Design review of a minibinder against a Brachybacterium GIY-YIG nuclease family protein

Target sequence: MSRRHTHFVYRCLDTEGRVIYVGCTKDVAARMKQHGKTGIAEQTHRLRVTVHPSRDTALEVEREQIALHEPRLNRQIYLMDIASWPEAKLRERLQAELKRRPRVHFRGDANSAIRCLRREYARRFGPMTPTPGSKEQA

Starting binder, 66 residues: MAKKKYKFKVDAEGGMTLEEAEKFMRQIFELDDDVPITAEMDKDGKYAKLTAKDDDGDTFIFTFRL

Modelled complex:
């Protein structure tokens, strides 16, 4: 039996004290071993951990920390993942993320996935065209 | 393959007993059960600092709030 219903949010900090990665896990040791394969652990000078009693609380804290710090490795990994996606996949995934977001009403575009998808789409295909008949001009 | 031990410093904020913190430290730094861990409390009793030294002379530090 697990001794505690313990969930961790961790922040990887570089030598300048900047938060370069944020994650959420039940097992920080296993997660840091995985980060050794990607170089995240190698770039980490300090690991700060917060302890949470539930997964939902930990995920909320993780989201807030990502929005606050905009850690470069979280963004870099996601941008590298989506860089090869065709236009239709980028559009479909953005629509799916927007549907999920309204259910929880996140503030200030805190969902970095939406920002990354919008940036990648614009970079490769120009401004996203709304459905026909919608205003496109600012 | 044995993983490389990482020497980064670790802090945790709340939610741990000394027993839990010792177990956490052994897991994250991959310390064998026979490696001694010393615990020091700060003067206010709010923080504890765990220190371990392995056979290679590397020092590992974990700080947490009680």
């Amino acid at each position: 039996m697990s001794r505690r219903h313990t969930h961790f949010v961790y922040r990887c900090l570089d030598t300048e004290g900047r938060v370069i990665y944020v994650g959420c896990t039940k097992d920080v040791a296993a997660r840091m071993k995985q980060h050794g394969k990607t170089g995240i652990a190698e770039q980490t000078h300090r690991l700060r951990v917060t302890v949470h009693p539930s997964r939902d609380t930990a995920l909320e804290v993780e989201r807030e920390q990502i929005a606050l710090h905009e850690p470069r490795l979280n963004r870099q990994i996601y941008l590298m993942d989506i860089a090869s996606w065709p236009e239709a996949k980028l559009r479909e995934r953005l629509q799916a993320e927007l549907k999920r977001r309204p259910r929880v009403h996140f503030r200030g575009d805190a969902n970095s996935a939406i920002r990354c998808l919008r940036r990648e789409y614009a970079r490769r295909f120009g401004p996203m065209t709304p459905t026909p008949g919608s205003k496109e001009q600012a | 393959m044995a993983k490389k031990k990482y020497k980064f410093k670790v802090d945790a904020e709340g939610g741990m007993t000394l027993e839990e913190a010792e177990k956490f430290m052994r897991q994250i730094f991959e310390l064998d059960d026979d490696v001694p861990i010393t615990a020091e409390m700060d003067k206010d009793g709010k923080y504890a600092k765990l220190t371990a030294k392995d056979d290679d002379g590397d020092t590992f530090i974990f700080t947490f709030r009680l």

The site centred on the target strand spanning H45 to V51, which paired with the binder's first strand and the loop before it. Target R46 and R48 offered positive charge, and L47 and V49 a nonpolar surface. The binder's first helix lay against target F8, V28 and A29. All structures and binding effects came from computer models, and none were measured. Each trial mutated the best design so far, called the parent.

1. Relative to the parent, E13Y with Q27K was predicted to strengthen association with the target. Binder position 13 gave up salt bridges to target R11 and R48 but extended its backbone pairing from V49 to V51. In the helix, binder K27 formed a salt bridge with target D27 and packed on A29, which the glutamine had only grazed. Either mutation could have helped, and both were kept.

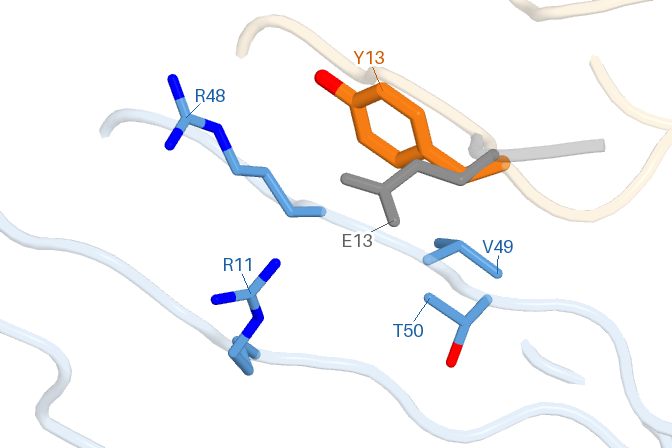
E13Y beside target R11, R48, V49 and T50, with the old side chain gray, the new one orange and target residues blue. These views use one predicted model apiece and draw its polar contacts as dashes; some don't hold up in repeat predictions, and the text doesn't count them.

2. Introducing V10Y was predicted to lower binding sharply. Binder V10 had packed against target L47 from within the paired strand, and the variant could not be placed reliably. A tyrosine ring was probably too large for that space.

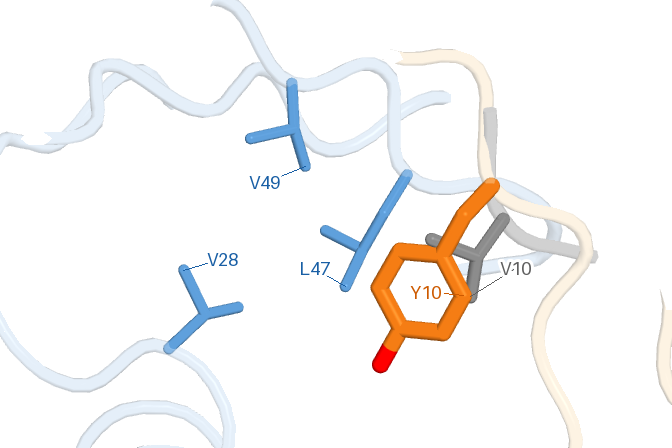
V10Y with target V28, L47 and V49.

3. The binder carrying D11E was predicted to match the parent, and was not adopted. Glutamate preserved the salt bridges to target R46 and R48 and the backbone bonds to L47 and V49, adding some packing on R48. The flexible arginines apparently accommodated either length of acid.

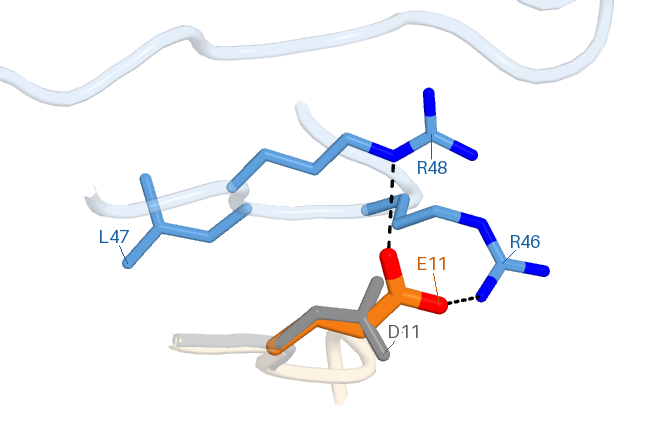
D11E with target R46, L47 and R48.

4. The computed binding outcome for Y13W with G15I, compared with the parent, was a loss. Binder W13 retained the backbone pairing and packed on target T50, while I15 lost the glycine's faint contact with V51. A branched residue may have strained the loop, but neither mutation was tested alone.

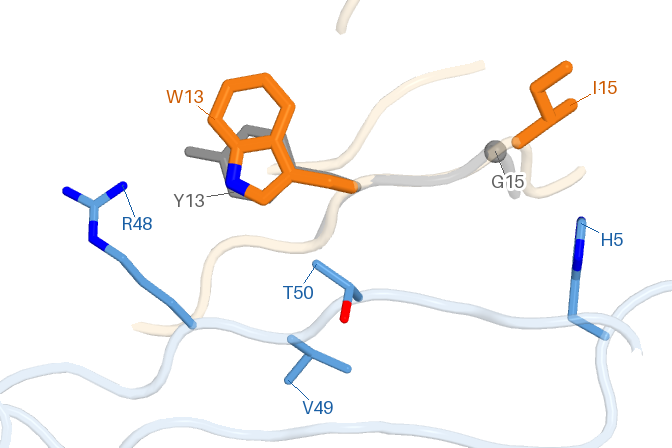
Y13W and G15I with target H5, R48, V49 and T50.

5. For K4F with D11E, the prediction was a loss of affinity. Binder K4 had formed a salt bridge with target E42, and phenylalanine found no lasting contact. Packing of binder K9 on target R46 and binder K27 on target A29 also disappeared. Since D11E alone had been neutral, the lost lysine was the likelier cause.

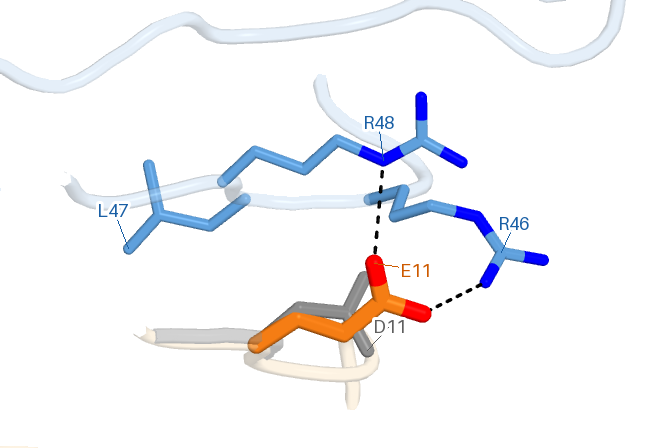
D11E with target R46, L47 and R48.

6. Against the parent, D11I with F24M was predicted to weaken association greatly, and no dependable binding geometry emerged. The pair removed both the acid bridging target R46 and R48 and the ring resting on target F8 and V28. Leaving two arginines without their partner was a plausible cost, though the effects were not separated.

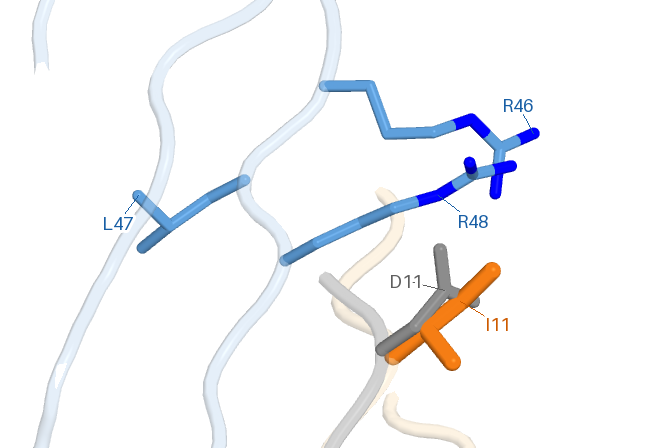
D11I laid onto the parent's pose, with target R46, L47 and R48.

7. Introducing E20R was predicted to reduce binding severely, leaving the pose uncertain. Binder E20, in the helix, had no persistent target contact, so the contacts did not explain this. Repulsion from R3 and R4 near the target's N-terminus was one possibility.

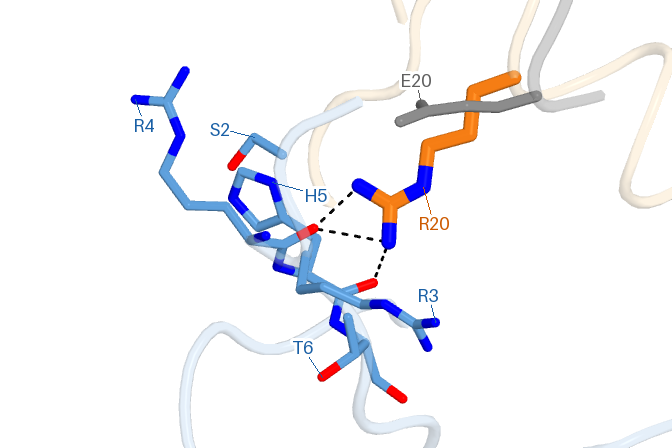
E20R with target S2, R3, R4, H5 and T6.

8. The binder carrying K9R and G14A was predicted to underperform the parent, and its placement was unreliable. Binder K9 had made backbone bonds to target H45 and L47 while lying near the like charge of R46, and G14 had brushed target V51. Arginine may have aggravated the repulsion, or alanine may have restricted the loop.

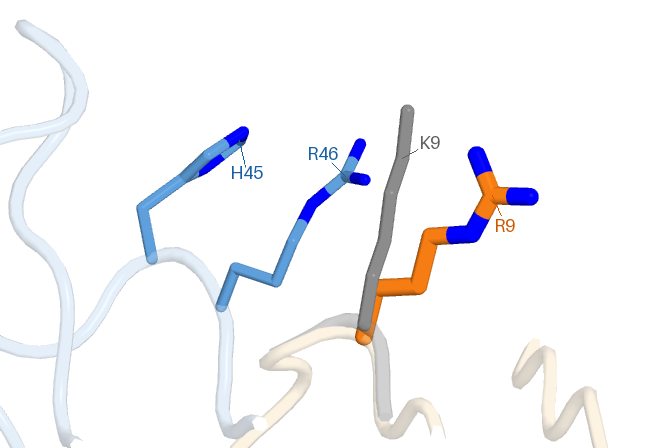
K9R with target H45 and R46.

9. With the parent as reference, the computed binding outcome for K27N was a wash. Asparagine only skimmed target D27 and A29, giving up the lysine's salt bridge and packing. Those contacts seemed dispensable, which suggested that E13Y had supplied more of the gain in trial 1. Lysine stayed.

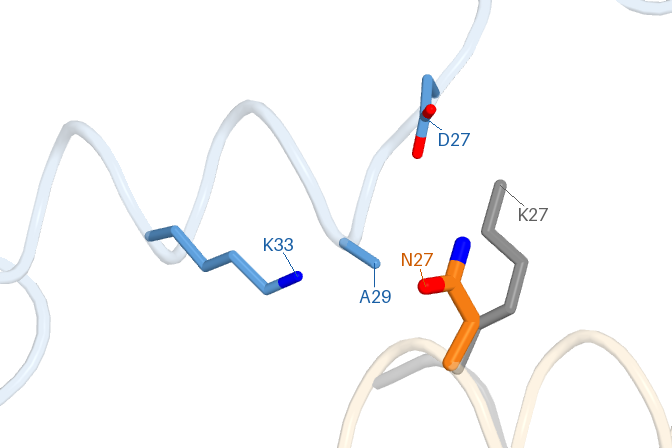
K27N with target D27, A29 and K33.

10. For A12L with E20T, the predicted result was lower affinity. Leucine in the binder strand packed on target V49 and V51, where alanine had scarcely reached V49. Binder T20, like the glutamate, made no steady contact. Either leucine fitted awkwardly or the lost negative charge outweighed the new packing.

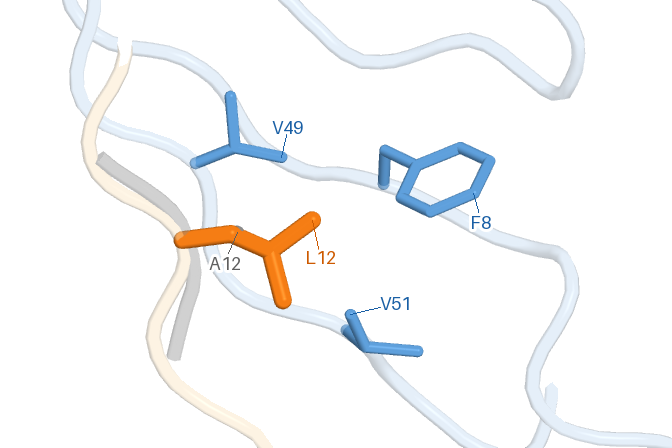
A12L with target F8, V49 and V51.

11. Relative to the parent, A12V was predicted to tighten association. Valine turned a marginal contact with target V49 into proper packing, and binder Y13 now rested on target R48. Compact, β-branched residues favor strands, so valine probably filled the gap while steadying the pairing. It was carried forward.

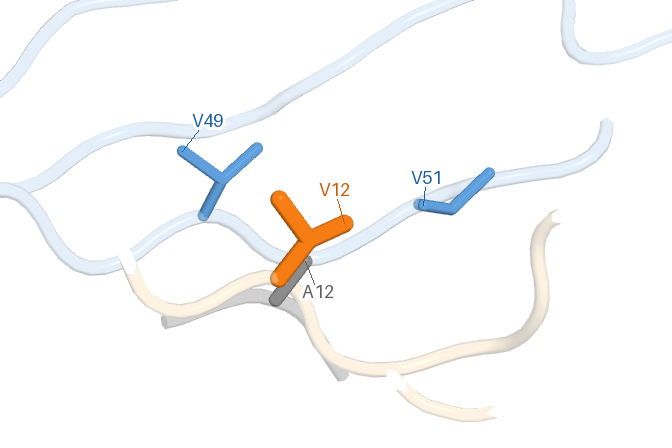
A12V with target V49 and V51.

12. Introducing F8G with K9P was predicted to raise binding. Binder F8 had packed on target M32, T44, H45 and L47, whereas glycine hardly touched H45. Binder Y6 moved from target A41 and E42 onto M32, T44 and R46, largely taking the vacated place. Proline, lacking an amide hydrogen, lost the backbone bond to target H45 but kept the one to L47 and packed on R46 without a competing charge. Repacking and charge relief may both have contributed, and the pair entered the parent.

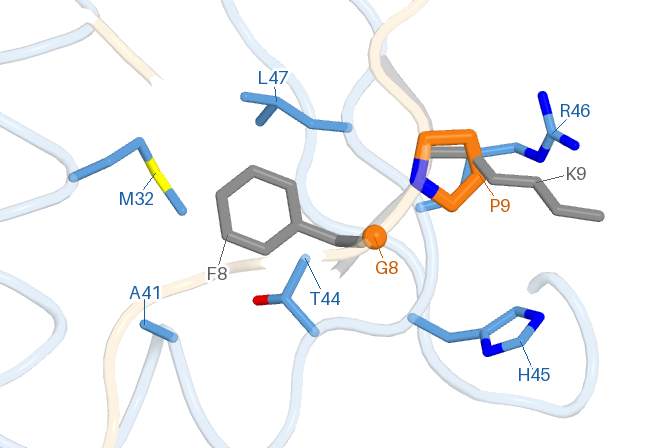
K9P and F8G with target M32, A41, T44, H45, R46 and L47.

13. The binder carrying K4F and Y6F was predicted to bind about as well as the parent, which was retained. Binder F6 kept the packing on target M32, T44, R46 and L47 but lost a hydrogen bond to the L47 backbone. Binder F4 packed on target A41 and E42. Binder K4 no longer had its salt bridge in this parent, perhaps explaining the contrast with trial 5.

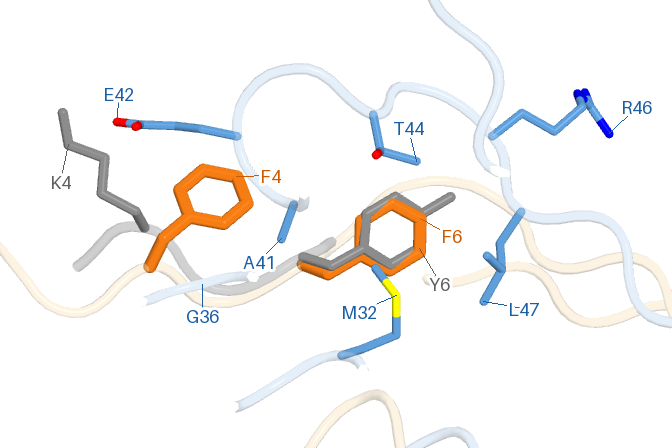
Y6F and K4F with target M32, G36, A41, E42, T44, R46 and L47.

14. The modelled binding outcome for Y6F with D11E was level with the parent, so neither was kept. Binder E11 reproduced the aspartate's contacts, and F6 again held the tyrosine's packing without its hydrogen bond. The ring appeared to matter more than the hydroxyl.

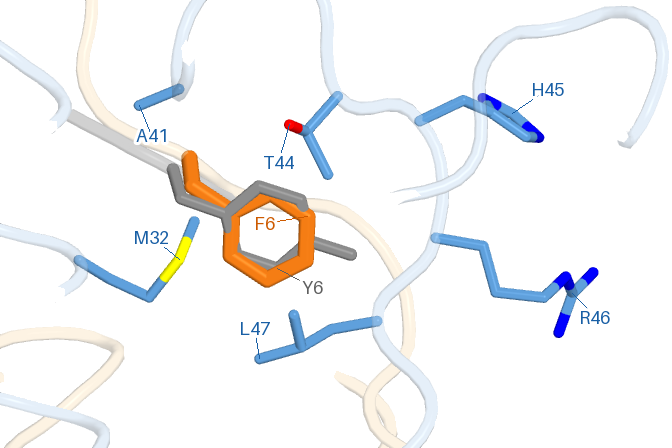
Y6F with target M32, A41, T44, H45, R46 and L47.

15. For Y13R, the prediction was essentially no change in affinity. Arginine lost the packing on target R48 and T50 but kept both backbone bonds, to V49 and V51. Strand pairing therefore seemed more important here than an aromatic side chain. Tyrosine remained.

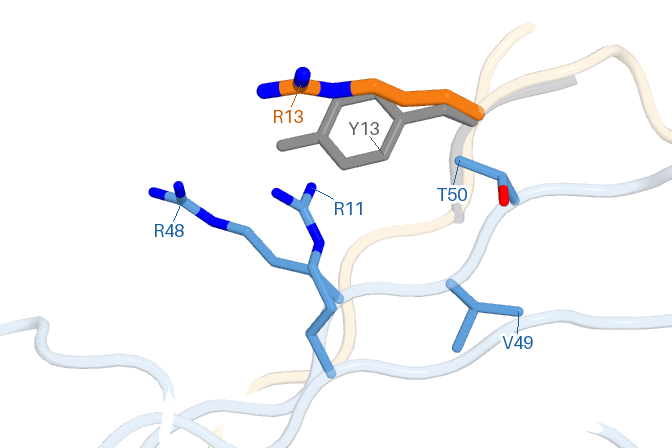
Y13R with target R11, R48, V49 and T50.

16. Compared with the parent, F24H was not predicted to alter association appreciably, and was set aside. Histidine still packed on target F8 but no longer on V28, which binder I28 picked up. That compensation may have made a smaller, more polar ring acceptable.

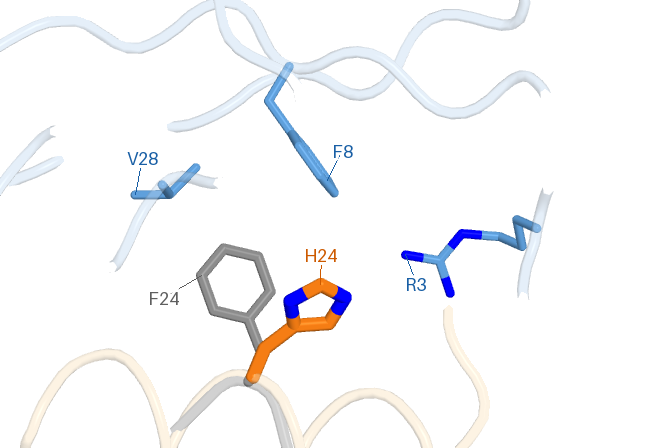
F24H with target R3, F8 and V28.

17. Introducing K4F with K27S was predicted to leave binding intact, and the parent stood. Binder F4 packed on target G36, A41 and E42 and made a backbone bond to G36, while binder S27 lost the salt bridge to target D27. The effects may have cancelled, although trials 9 and 13 suggested both were small.

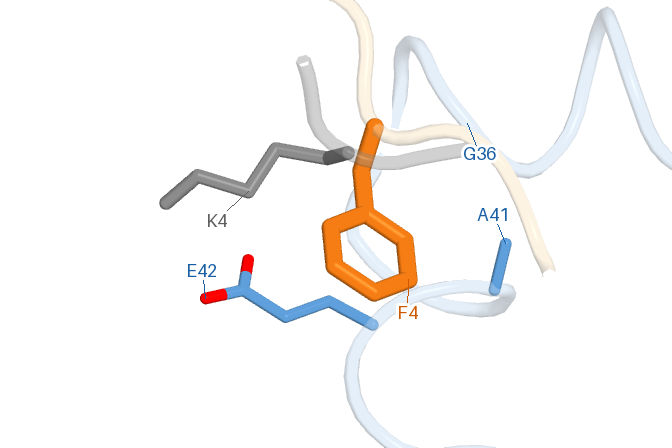
K4F with target G36, A41 and E42.

18. The binder carrying G14W and E30W was predicted to fall short of the parent. Binder W14 packed on target V51, W30 traded a salt bridge with target K33 for packing against it, and binder I28 reached target V28. The added contacts apparently did not repay the loss of the charge pair, the loop glycine, or both.

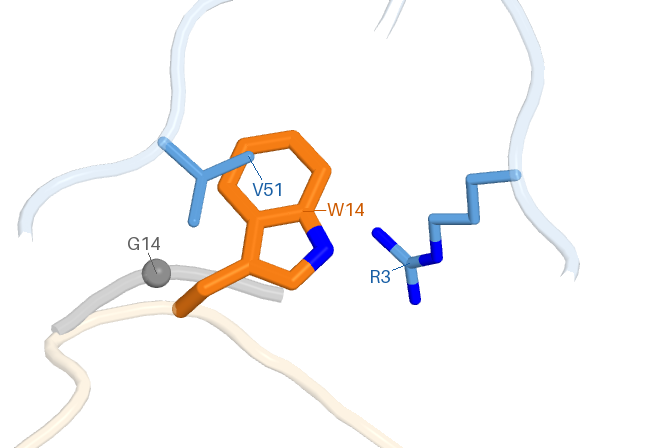
G14W with target R3 and V51.

The best design came from trial 12 and carried F8G, K9P, A12V, E13Y and Q27K. It had a confidently modelled interface and was predicted to bind far better than the start.

Final binder: MAKKKYKGPVDVYGGMTLEEAEKFMRKIFELDDDVPITAEMDKDGKYAKLTAKDDDGDTFIFTFRL

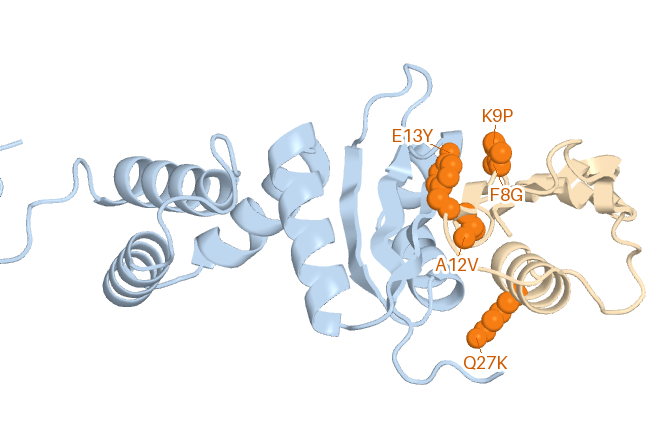
The final complex, with the target pale blue, the binder pale orange and side chains that differ from the start as orange spheres.

For this target, the predictions favored a binder strand paired with target L47, V49 and V51. Along it, they favored valines at binder positions 10 and 12 against target L47 and V49, and either acid at 11 facing target R46 and R48. Position 13 accepted tyrosine or arginine, with the backbone pairing preserved. Ahead of the strand, they favored an aromatic ring at 6 against target M32 and T44, together with glycine at 8 and proline at 9. In the binder helix, either phenylalanine or histidine at 24 covered target F8, and position 27 was permissive.

The clearest things to avoid were tyrosine at binder position 10 and arginine at 20. Replacing binder G14, G15 or E30, or removing the acid at 11, also accompanied predicted losses, but only in paired mutations, so those cautions were less certain.